A tyrosine on a surface loop is the landmark of this binding site, which also takes in tryptophans and glutamates on nearby strands and an arginine on a helix. The target is a bacterial protein of the gluconate 2-dehydrogenase subunit 3 family, and the binder is an antibody Fv.

Target sequence: MSAERGSTDQVDDLIELLAPFIDPIIERINVDEFTTVEFIDVMQQDPPTAAAYAEAVRRWHENNPEYAKLVIHGQVIPQLLRRSALVEWAGFAYGEHDPYAVPAWWRKTRST

Starting design: VH: QVQLQESGPGLVKPSETLSLTCTVSGFSLTRYSLHWVRQAPGKGLEWLGVISHRGKKGYNTPFTSRLTISVDTSKNQFSLKLSSVTAADTAVYYCARQDNEAFAHWGQGTLVTVSS VL: EIVLTQSPDFQSVTPKEKVTITCRASQSVFDVLHWYQQKPDQSPKLLIKHATTLESGIPSRFSGSGSGTDFTLTINSLEAEDAATYYCQQSRGGRATFGQGTKLEIK

In silico complex, binder last:
């Protein structure tokens, strides 16, 4: 009986797991604006960060990774980007597609 | 000192096109998503549509055939055209700037009455 | 389309009391749920963004809670100037919808 962990606790666990990777990935992106999908693509190109993303998927739902990605793309990554001082939210990315969530534009707070 | 202000005719005849302009100051309209929202007298808020900072448009489904949103950067303005109006289109029309997913800045609103 | 249903539609309230207003989404909007206050003949005013974050300049008696489908706006000690209509609004997916509104009047 484990009554002390809810879905909010699970989101906080994934935020803690992924937080160290956010600003380094932002700094590798060499354009002033990027989408949430482009950010996640860069995460996948960095082996330690890609491993952390895979662990986040596993922790959320080991046997249903598509559901886990819904939460990671739609909630966890956007919350982390909102907390970063290196970017600001710049609008929904109308016309862009991600199978899990509608992506947003993120604008660097200083020019690259 | 962010400001938005709607302008346009207060009266429009049925079947004609309603045209409104939102004039902005204190920010660059090409860096924000800009929205139109309306409110019929005594009723709730109804989202009409958006033009994004990259020029993409999104319209609320009931309005897709009648609504056009456009921008004129040289005048610091963005505009709404709603064709084939009826009495159901009588409302206060607001323009709004979207900040961090929410509507943080609104114009004062302009009443448009559709009547013969 | 995501439908937001507020409760109640109308409430007569006494100053100093705690007031709660609920907003239920027809599907999850995560935390992309915002609250507005509108007084007669005025534009809507943003109170709370992302379910819980108080907008700058808004009195601390206002608070928000919830995530997913069930959200609450709370006024912890009602003031006379809080008589207004309150709207929730979601922007998940980049297309906004509003709740139908909750009107508060002073008793």
């Amino acid at each position: 009986m484990s009554a002390e962990r809810g879905s909010t606790d699970q989101v906080d666990d994934l935020i803690e797991l992924l937080a160290p990777f956010i600003d380094p990935i932002i700094e590798r992106i060499n354009v002033d604006e990027f989408t949430t999908v482009e950010f996640i693509d860069v995460m996948q190109q960095d082996p330690p960060t890609a491993a952390a993303y895979a662990e986040a998927v596993r922790r959320w739902h080991e046997n249903n990774p598509e559901y886990a990605k819904l939460v990671i793309h739609g909630q966890v990554i956007p919350q982390l980007l909102r907390r970063s001082a290196l970017v600001e939210w710049a609008g929904f990315a109308y016309g862009e597609h991600d199978p899990y969530a509608v992506p947003a534009w993120w604008r660097k707070t200083r020019s690259t | 000192q962010v400001q938005l202000q709607e302008s346009g005719p207060g009266l429009v005849k049925p079947s004609e096109t309603l045209s409104l302009t939102c004039t902005v100051s204190g920010f660059s309209l090409t860096r924000y998503s800009l929205h139109w929202v309306r409110q019929a007298p005594g009723k709730g808020l109804e989202w009409l549509g958006v033009i994004s900072h990259r020029g993409k448009k999104g319209y609320n489904t009931p309005f897709t055939s009648r609504l056009t949103i456009s921008v004129d950067t040289s005048k610091n303005q963005f505009s709404l055209k709603l064709s084939s109006v009826t009495a159901a289109d009588t409302a206060v029309y607001y323009c709004a700037r979207q900040d961090n997913e929410a509507f943080a800045h609104w114009g004062q609103g302009t009443l448009v009455t559709v009547s013969s | 389309e995501i439908v937001l249903t507020q409760s109640p539609d109308f409430q007569s309230v006494t100053p100093k009391e705690k007031v709660t207003i609920t907003c239920r989404a027809s599907q999850s909007v995560f935390d992309v749920l915002h609250w507005y206050q509108q007084k007669p003949d005025q534009s809507p005013k943003l109170l709370i963004k992302h379910a819980t974050t108080l907008e700058s300049g808004i009195p601390s008696r206002f608070s928000g809670s919830g995530s997913g489908t069930d959200f609450t706006l709370t006024i912890n000690s009602l003031e006379a100037e809080d008589a207004a209509t309150y709207y929730c609004q979601q922007s998940r997916g980049g297309r906004a919808t509003f709740g139908q509104g909750t009107k508060l009047e002073i008793k």

Every structure and binding outcome here is a prediction, with no affinity measurement behind it. Binder residues carry H: for the heavy chain or L: for the light chain, and target residues have no prefix. Numbering runs sequentially along each chain.

What happens on changing H:glutamate 101 to leucine? This CDR-H3 residue forms a salt bridge with Arg82, hydrogen bonds to Trp89, and rests against Trp89 and Phe92. The result is a large predicted loss, with no reliable placement of the binder. Leucine could suit the aromatic rings, but it probably leaves their polar surroundings without a partner.

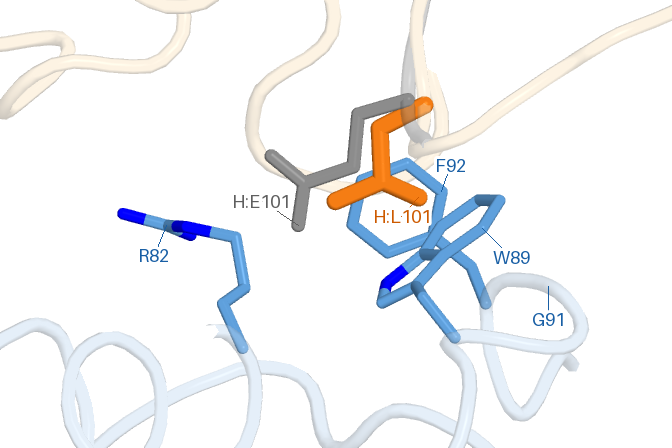
H:glutamate 101 to leucine, overlaid on the earlier pose, with the old side chain gray, the new one orange, and target residues Arg82, Trp89 and Phe92 blue. Here and below, any dashes link polar atoms that lie close in one sampled model; only those that persist from model to model count as bonds in the text.

How does H:arginine 54 to serine fare? From CDR-H2, the arginine pairs with Glu33 and lies against Trp105. The mutation is computed to be strongly unfavorable, and the binding geometry becomes uncertain. A short, neutral serine likely replaces neither the charge pairing nor the contact with the ring.

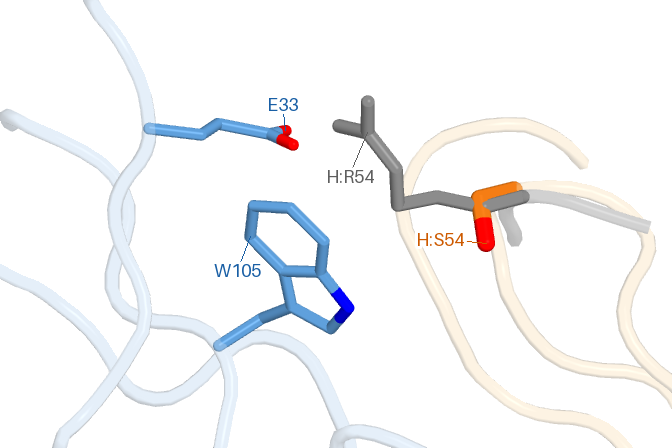
H:arginine 54 to serine, beside Glu33 and Trp105.

What about H:serine 33 to asparagine? In CDR-H1, this serine only grazes Gly91. A large predicted loss follows, and no convincing complex emerges. So faint a contact explains little, though there may be no room for a larger side chain beside the target's strand.

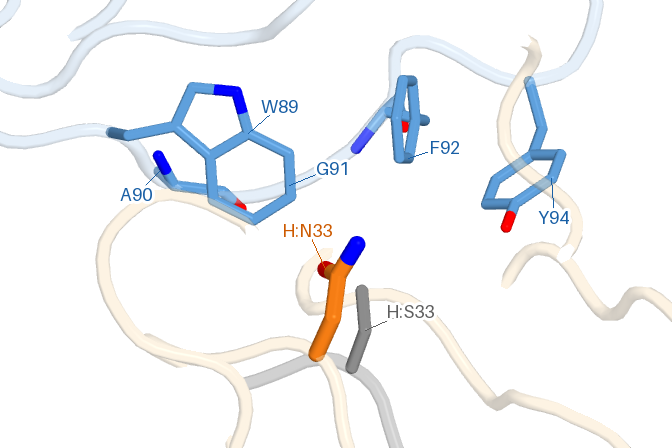
H:serine 33 to asparagine, near Ala90, Gly91 and Phe92.

On the light chain, what comes of L:phenylalanine 30 to serine? The CDR-L1 ring covers Gly74 and Gln75 on a target helix. Predicted binding falls sharply, leaving the binder's position unresolved. Glycine exposes a flat patch of helix that a ring can lie on, and serine is probably too small and polar to cover it.

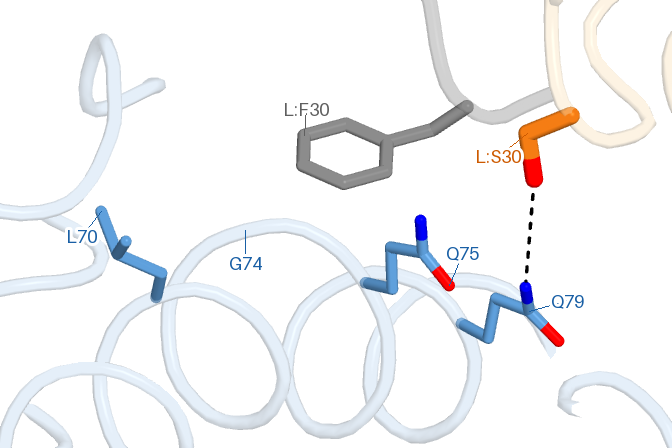
L:phenylalanine 30 to serine, with Leu70, Gly74, Gln75 and Gln79.

What does H:valine 50 to asparagine do? This CDR-H2 valine sits against Tyr94, the landmark tyrosine. The change is computed to be highly unfavorable and yields no trustworthy structure. A plausible reason is that an amide beside the ring sheds water without finding hydrogen bonds in return.

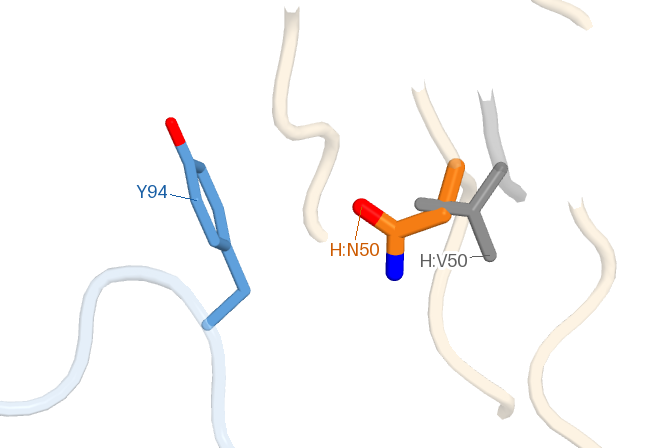
H:valine 50 to asparagine, next to Tyr94.

How does the design respond to H:glycine 58 to lysine? The glycine, also in CDR-H2, has no consistent contact with the target. This round brings a predicted gain, and the variant becomes the best design so far. H:Lys58 lies against Tyr94, while elsewhere L:Asp31 meets Gln79 and L:Ser67 hydrogen bonds to Thr8. Lysine's long hydrocarbon stem probably gives the ring a surface that glycine cannot, though the light chain contacts may contribute.

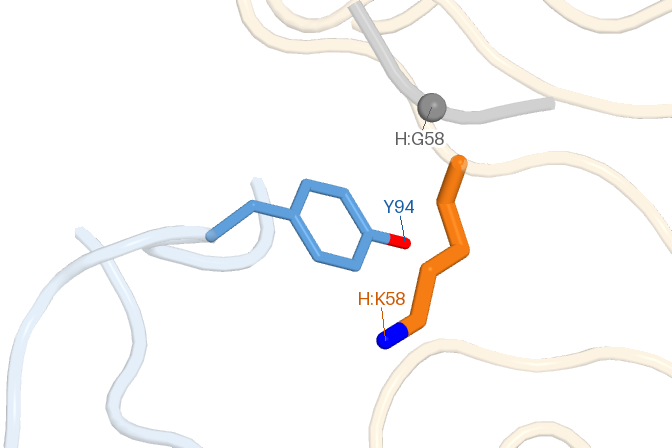
H:glycine 58 to lysine, next to Tyr94.

With H:Lys58 carried forward, what is the effect of H:arginine 54 to tyrosine? The arginine's partners are Glu33 and Trp105. The predicted loss is large, and the model settles on no dependable arrangement. Since a big aromatic fares poorly just as serine does, positive charge near Glu33 seems to matter more than bulk.

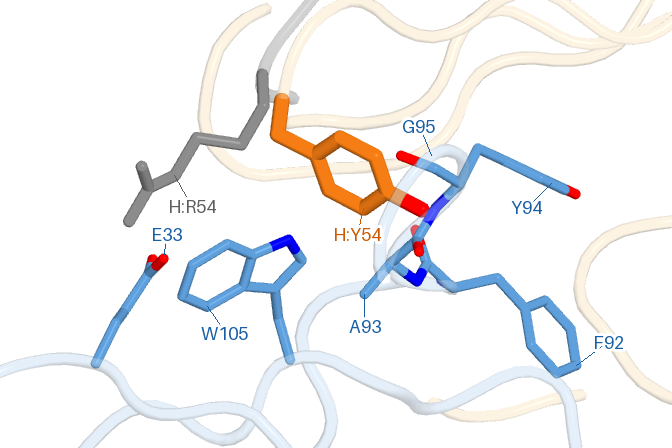
H:arginine 54 to tyrosine, overlaid on the earlier pose near Glu33, Tyr94 and Trp105.

What follows from H:valine 50 to phenylalanine? This exchanges the compact side chain touching Tyr94 for a ring. It is computed to be very unfavorable, with no clear docking geometry. Aromatic rings often pair well, but the space here is probably too tight for another.

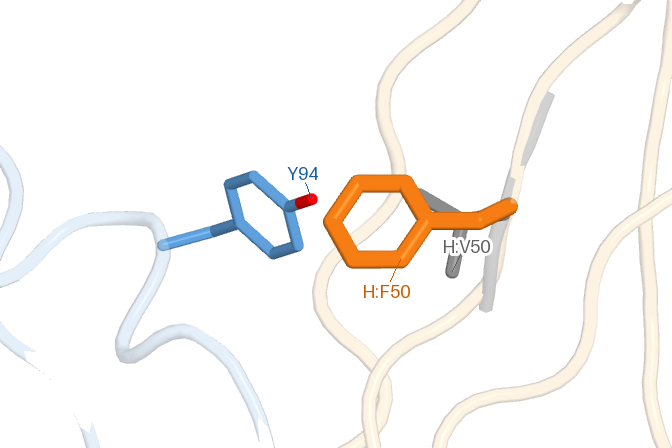
H:valine 50 to phenylalanine, overlaid on the earlier pose beside Tyr94.

How about L:phenylalanine 30 to methionine? Here a flexible hydrophobic chain replaces the ring over Gly74 and Gln75. The outcome is a large predicted loss. Methionine touches both residues and also reaches Leu70 and Val71, but the contacts of L:Asp31 with Gln79 and L:Ser67 with Thr8 disappear. Taken with the serine result, this suggests that the helix prefers a flat, rigid ring, and that touching more residues need not mean fitting better.

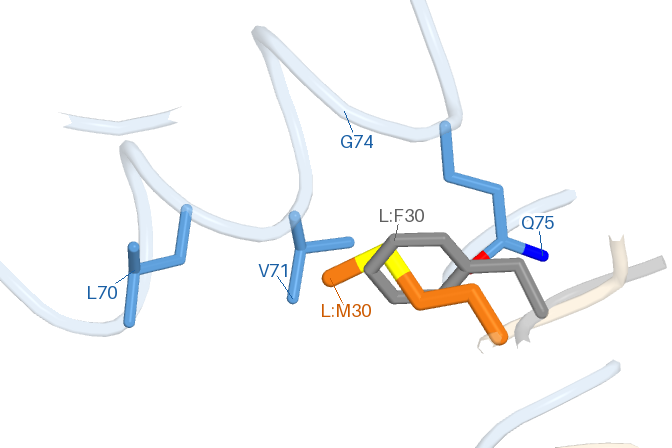
L:phenylalanine 30 to methionine, with Leu70, Val71, Gly74 and Gln75.

Nearby in CDR-L1, what does L:valine 32 to histidine bring? The valine makes no lasting contact with the target. The mutation is computed to be favorable and joins H:Lys58 in the best design so far. L:His32 hydrogen bonds to the backbone of Gly74 and L:Phe30 extends to Val71, although the Gln79 and Thr8 contacts drop away. Histidine's reach and polar ring likely help anchor the loop on the helix. Because those same contacts vanish with methionine at L:30, their absence alone probably does not explain that round.

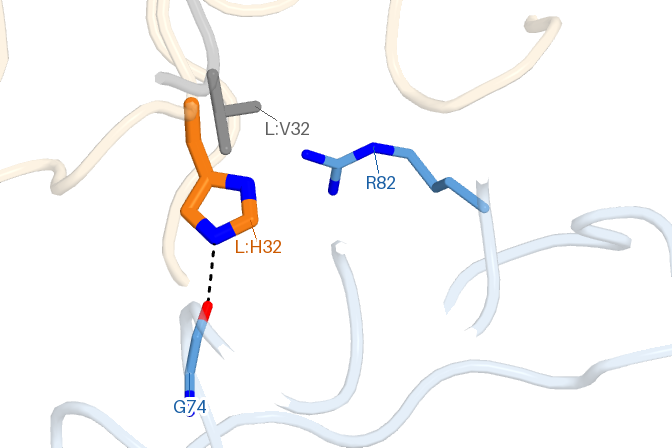
L:valine 32 to histidine, near Gly74 and Arg82.

Where does L:serine 91 to lysine lead? This small CDR-L3 residue nestles against Phe92. It leads to a steep predicted loss, and the binder cannot be placed with confidence. Lysine may crowd the aromatic surface or bury a charge that has no partner.

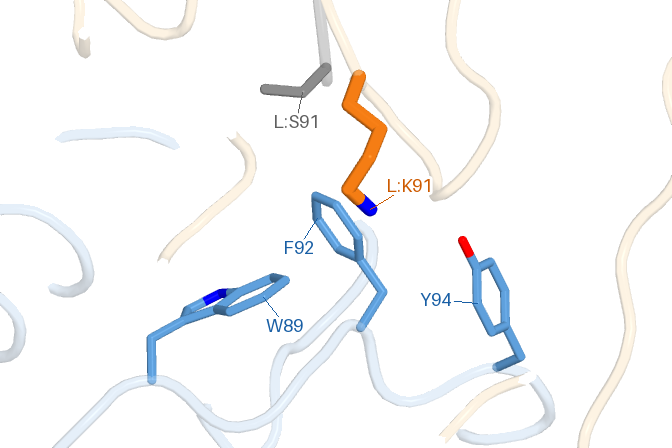
L:serine 91 to lysine, overlaid on the earlier pose with Trp89, Phe92 and Tyr94.

What is the result of L:histidine 50 to glutamate? In the best design so far, this CDR-L2 histidine leans on Arg82 and hydrogen bonds to it. The swap is computed to be strongly unfavorable. Glutamate still touches Arg82 but forms neither a hydrogen bond nor a salt bridge, and L:Phe30 loses contact with Gly74. With L:Asp31 and H:Glu101 already in the area, another acid may concentrate too much negative charge.

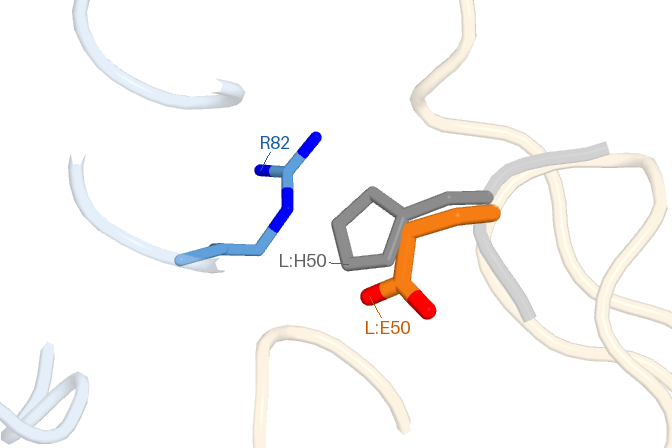
L:histidine 50 to glutamate, beside Arg82.

How does H:glutamate 101 to leucine behave with H:Lys58 and L:His32 present? In this model the glutamate rests on Trp89 and Phe92 without its earlier polar bonds. Once more there is a large predicted loss and no well-defined complex. The current contacts do not account for it, though attraction to Arg82 may matter even without a steady salt bridge.

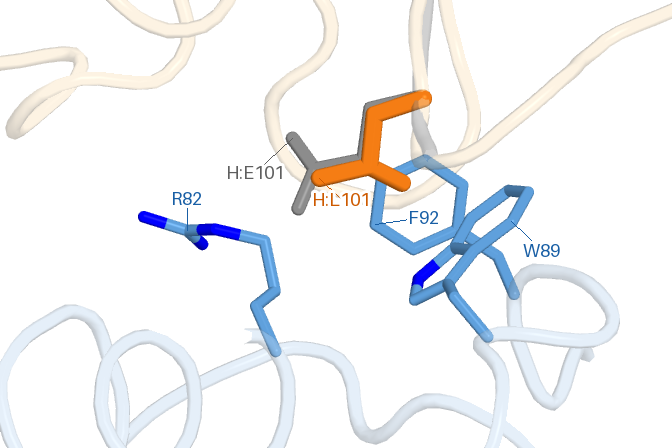
H:glutamate 101 to leucine, overlaid on the earlier pose among Arg82, Trp89 and Phe92.

And H:glutamate 101 to aspartate? The side chain against Trp89 and Phe92 keeps its charge and becomes one carbon shorter. This too is computed to be highly unfavorable, with the binding mode left in doubt. The position seems to need length as well as charge, perhaps to carry the acid past the rings toward Arg82.

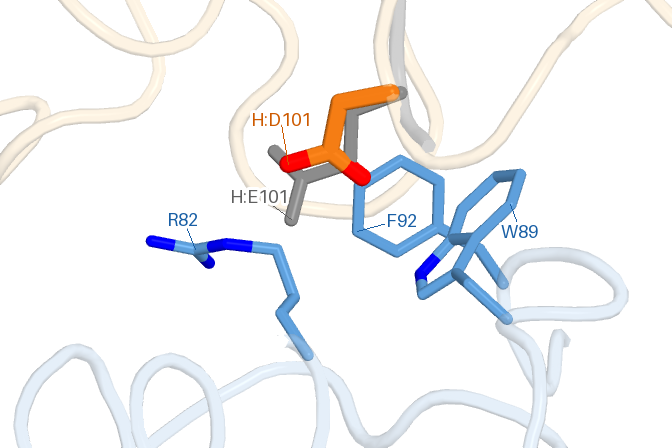
H:glutamate 101 to aspartate, overlaid on the earlier pose among Arg82, Trp89 and Phe92.

What happens with L:glycine 93 to aspartate? This CDR-L3 glycine just brushes Val102. The answer is a predicted gain, so the mutation enters the best design so far. Aspartate touches Val102 only faintly too, so the contacts offer no explanation. Replacing a flexible glycine might steady the loop.

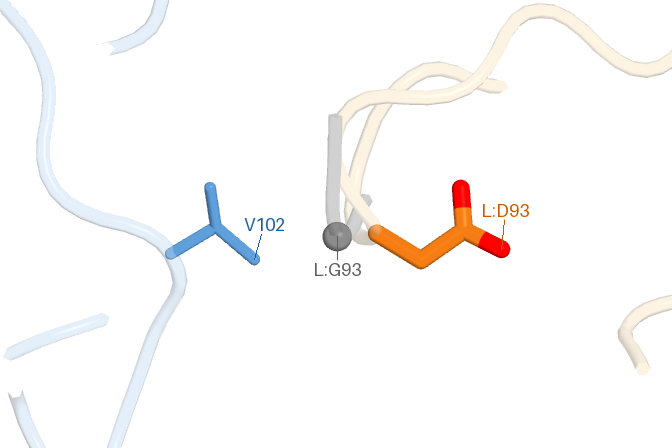
L:glycine 93 to aspartate, near Val102.

How does H:valine 50 to alanine compare? The mutation trims the side chain that touches Tyr94. Predicted binding is essentially unchanged, and valine stays. Alanine still meets Tyr94, while H:Ser52 loses its contact with that residue, H:His53 settles against Glu33, and L:His50 hydrogen bonds to Arg82. Alongside asparagine and phenylalanine, this points to a position that needs something small and nonpolar.

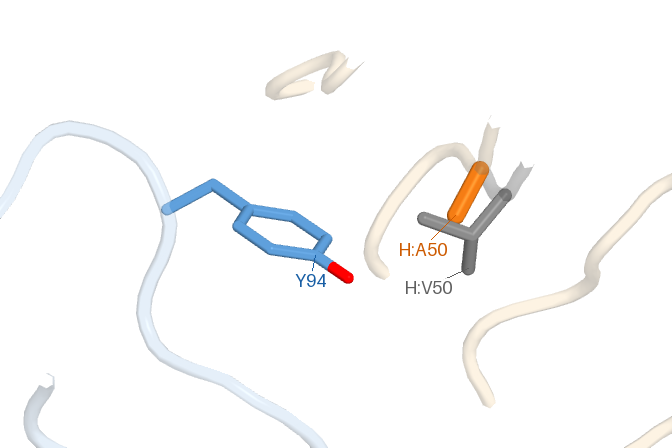
H:valine 50 to alanine, next to Tyr94.

The best design overall combines H:glycine 58 to lysine, L:valine 32 to histidine and L:glycine 93 to aspartate. Together they give a large predicted gain over the start and a confidently modelled interface.

Its sequence is: VH: QVQLQESGPGLVKPSETLSLTCTVSGFSLTRYSLHWVRQAPGKGLEWLGVISHRGKKKYNTPFTSRLTISVDTSKNQFSLKLSSVTAADTAVYYCARQDNEAFAHWGQGTLVTVSS VL: EIVLTQSPDFQSVTPKEKVTITCRASQSVFDHLHWYQQKPDQSPKLLIKHATTLESGIPSRFSGSGSGTDFTLTINSLEAEDAATYYCQQSRDGRATFGQGTKLEIK

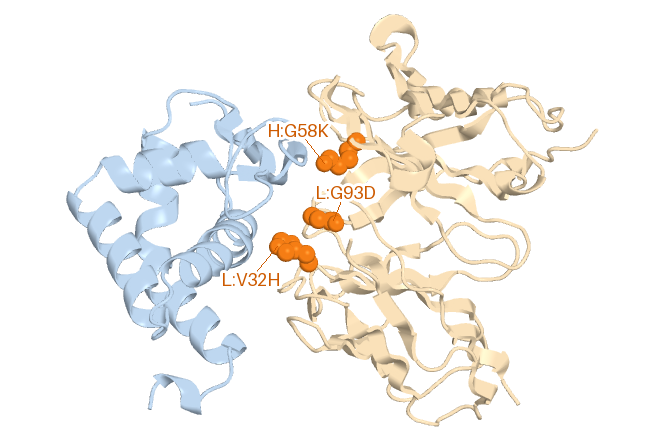
The whole final complex, with the target pale blue, the binder pale orange, and side chains that differ from the start as orange spheres.

Around Tyr94, the predictions favor a close-fitting cradle: valine or alanine at H:50 and a long lysine at H:58. H:Ser52, H:Lys56 and a backbone hydrogen bond from L:Gly94 complete it in the model, though no round varies them. Along the helix, they favor an aromatic ring at L:30 and a histidine at L:32 that reaches the backbone of Gly74. Aspartate is preferred to glycine at L:93, for reasons that remain unclear.

The target's charged residues appear to want partners of a particular shape: arginine at H:54 for Glu33 and Trp105, a full-length glutamate at H:101 for Arg82 and the neighboring rings, and histidine at L:50 against Arg82. The model also pairs H:Arg31 with Glu88, L:Asp31 with Arg82, and H:His53 with Glu33 and Ala90, all untested by mutation. The predictions argue against enlarging the serines at H:33 and L:91, putting a polar or bulky group at H:50, giving up the ring at L:30 or the charges at H:54 and H:101, and placing an acid at L:50 simply because an arginine is near.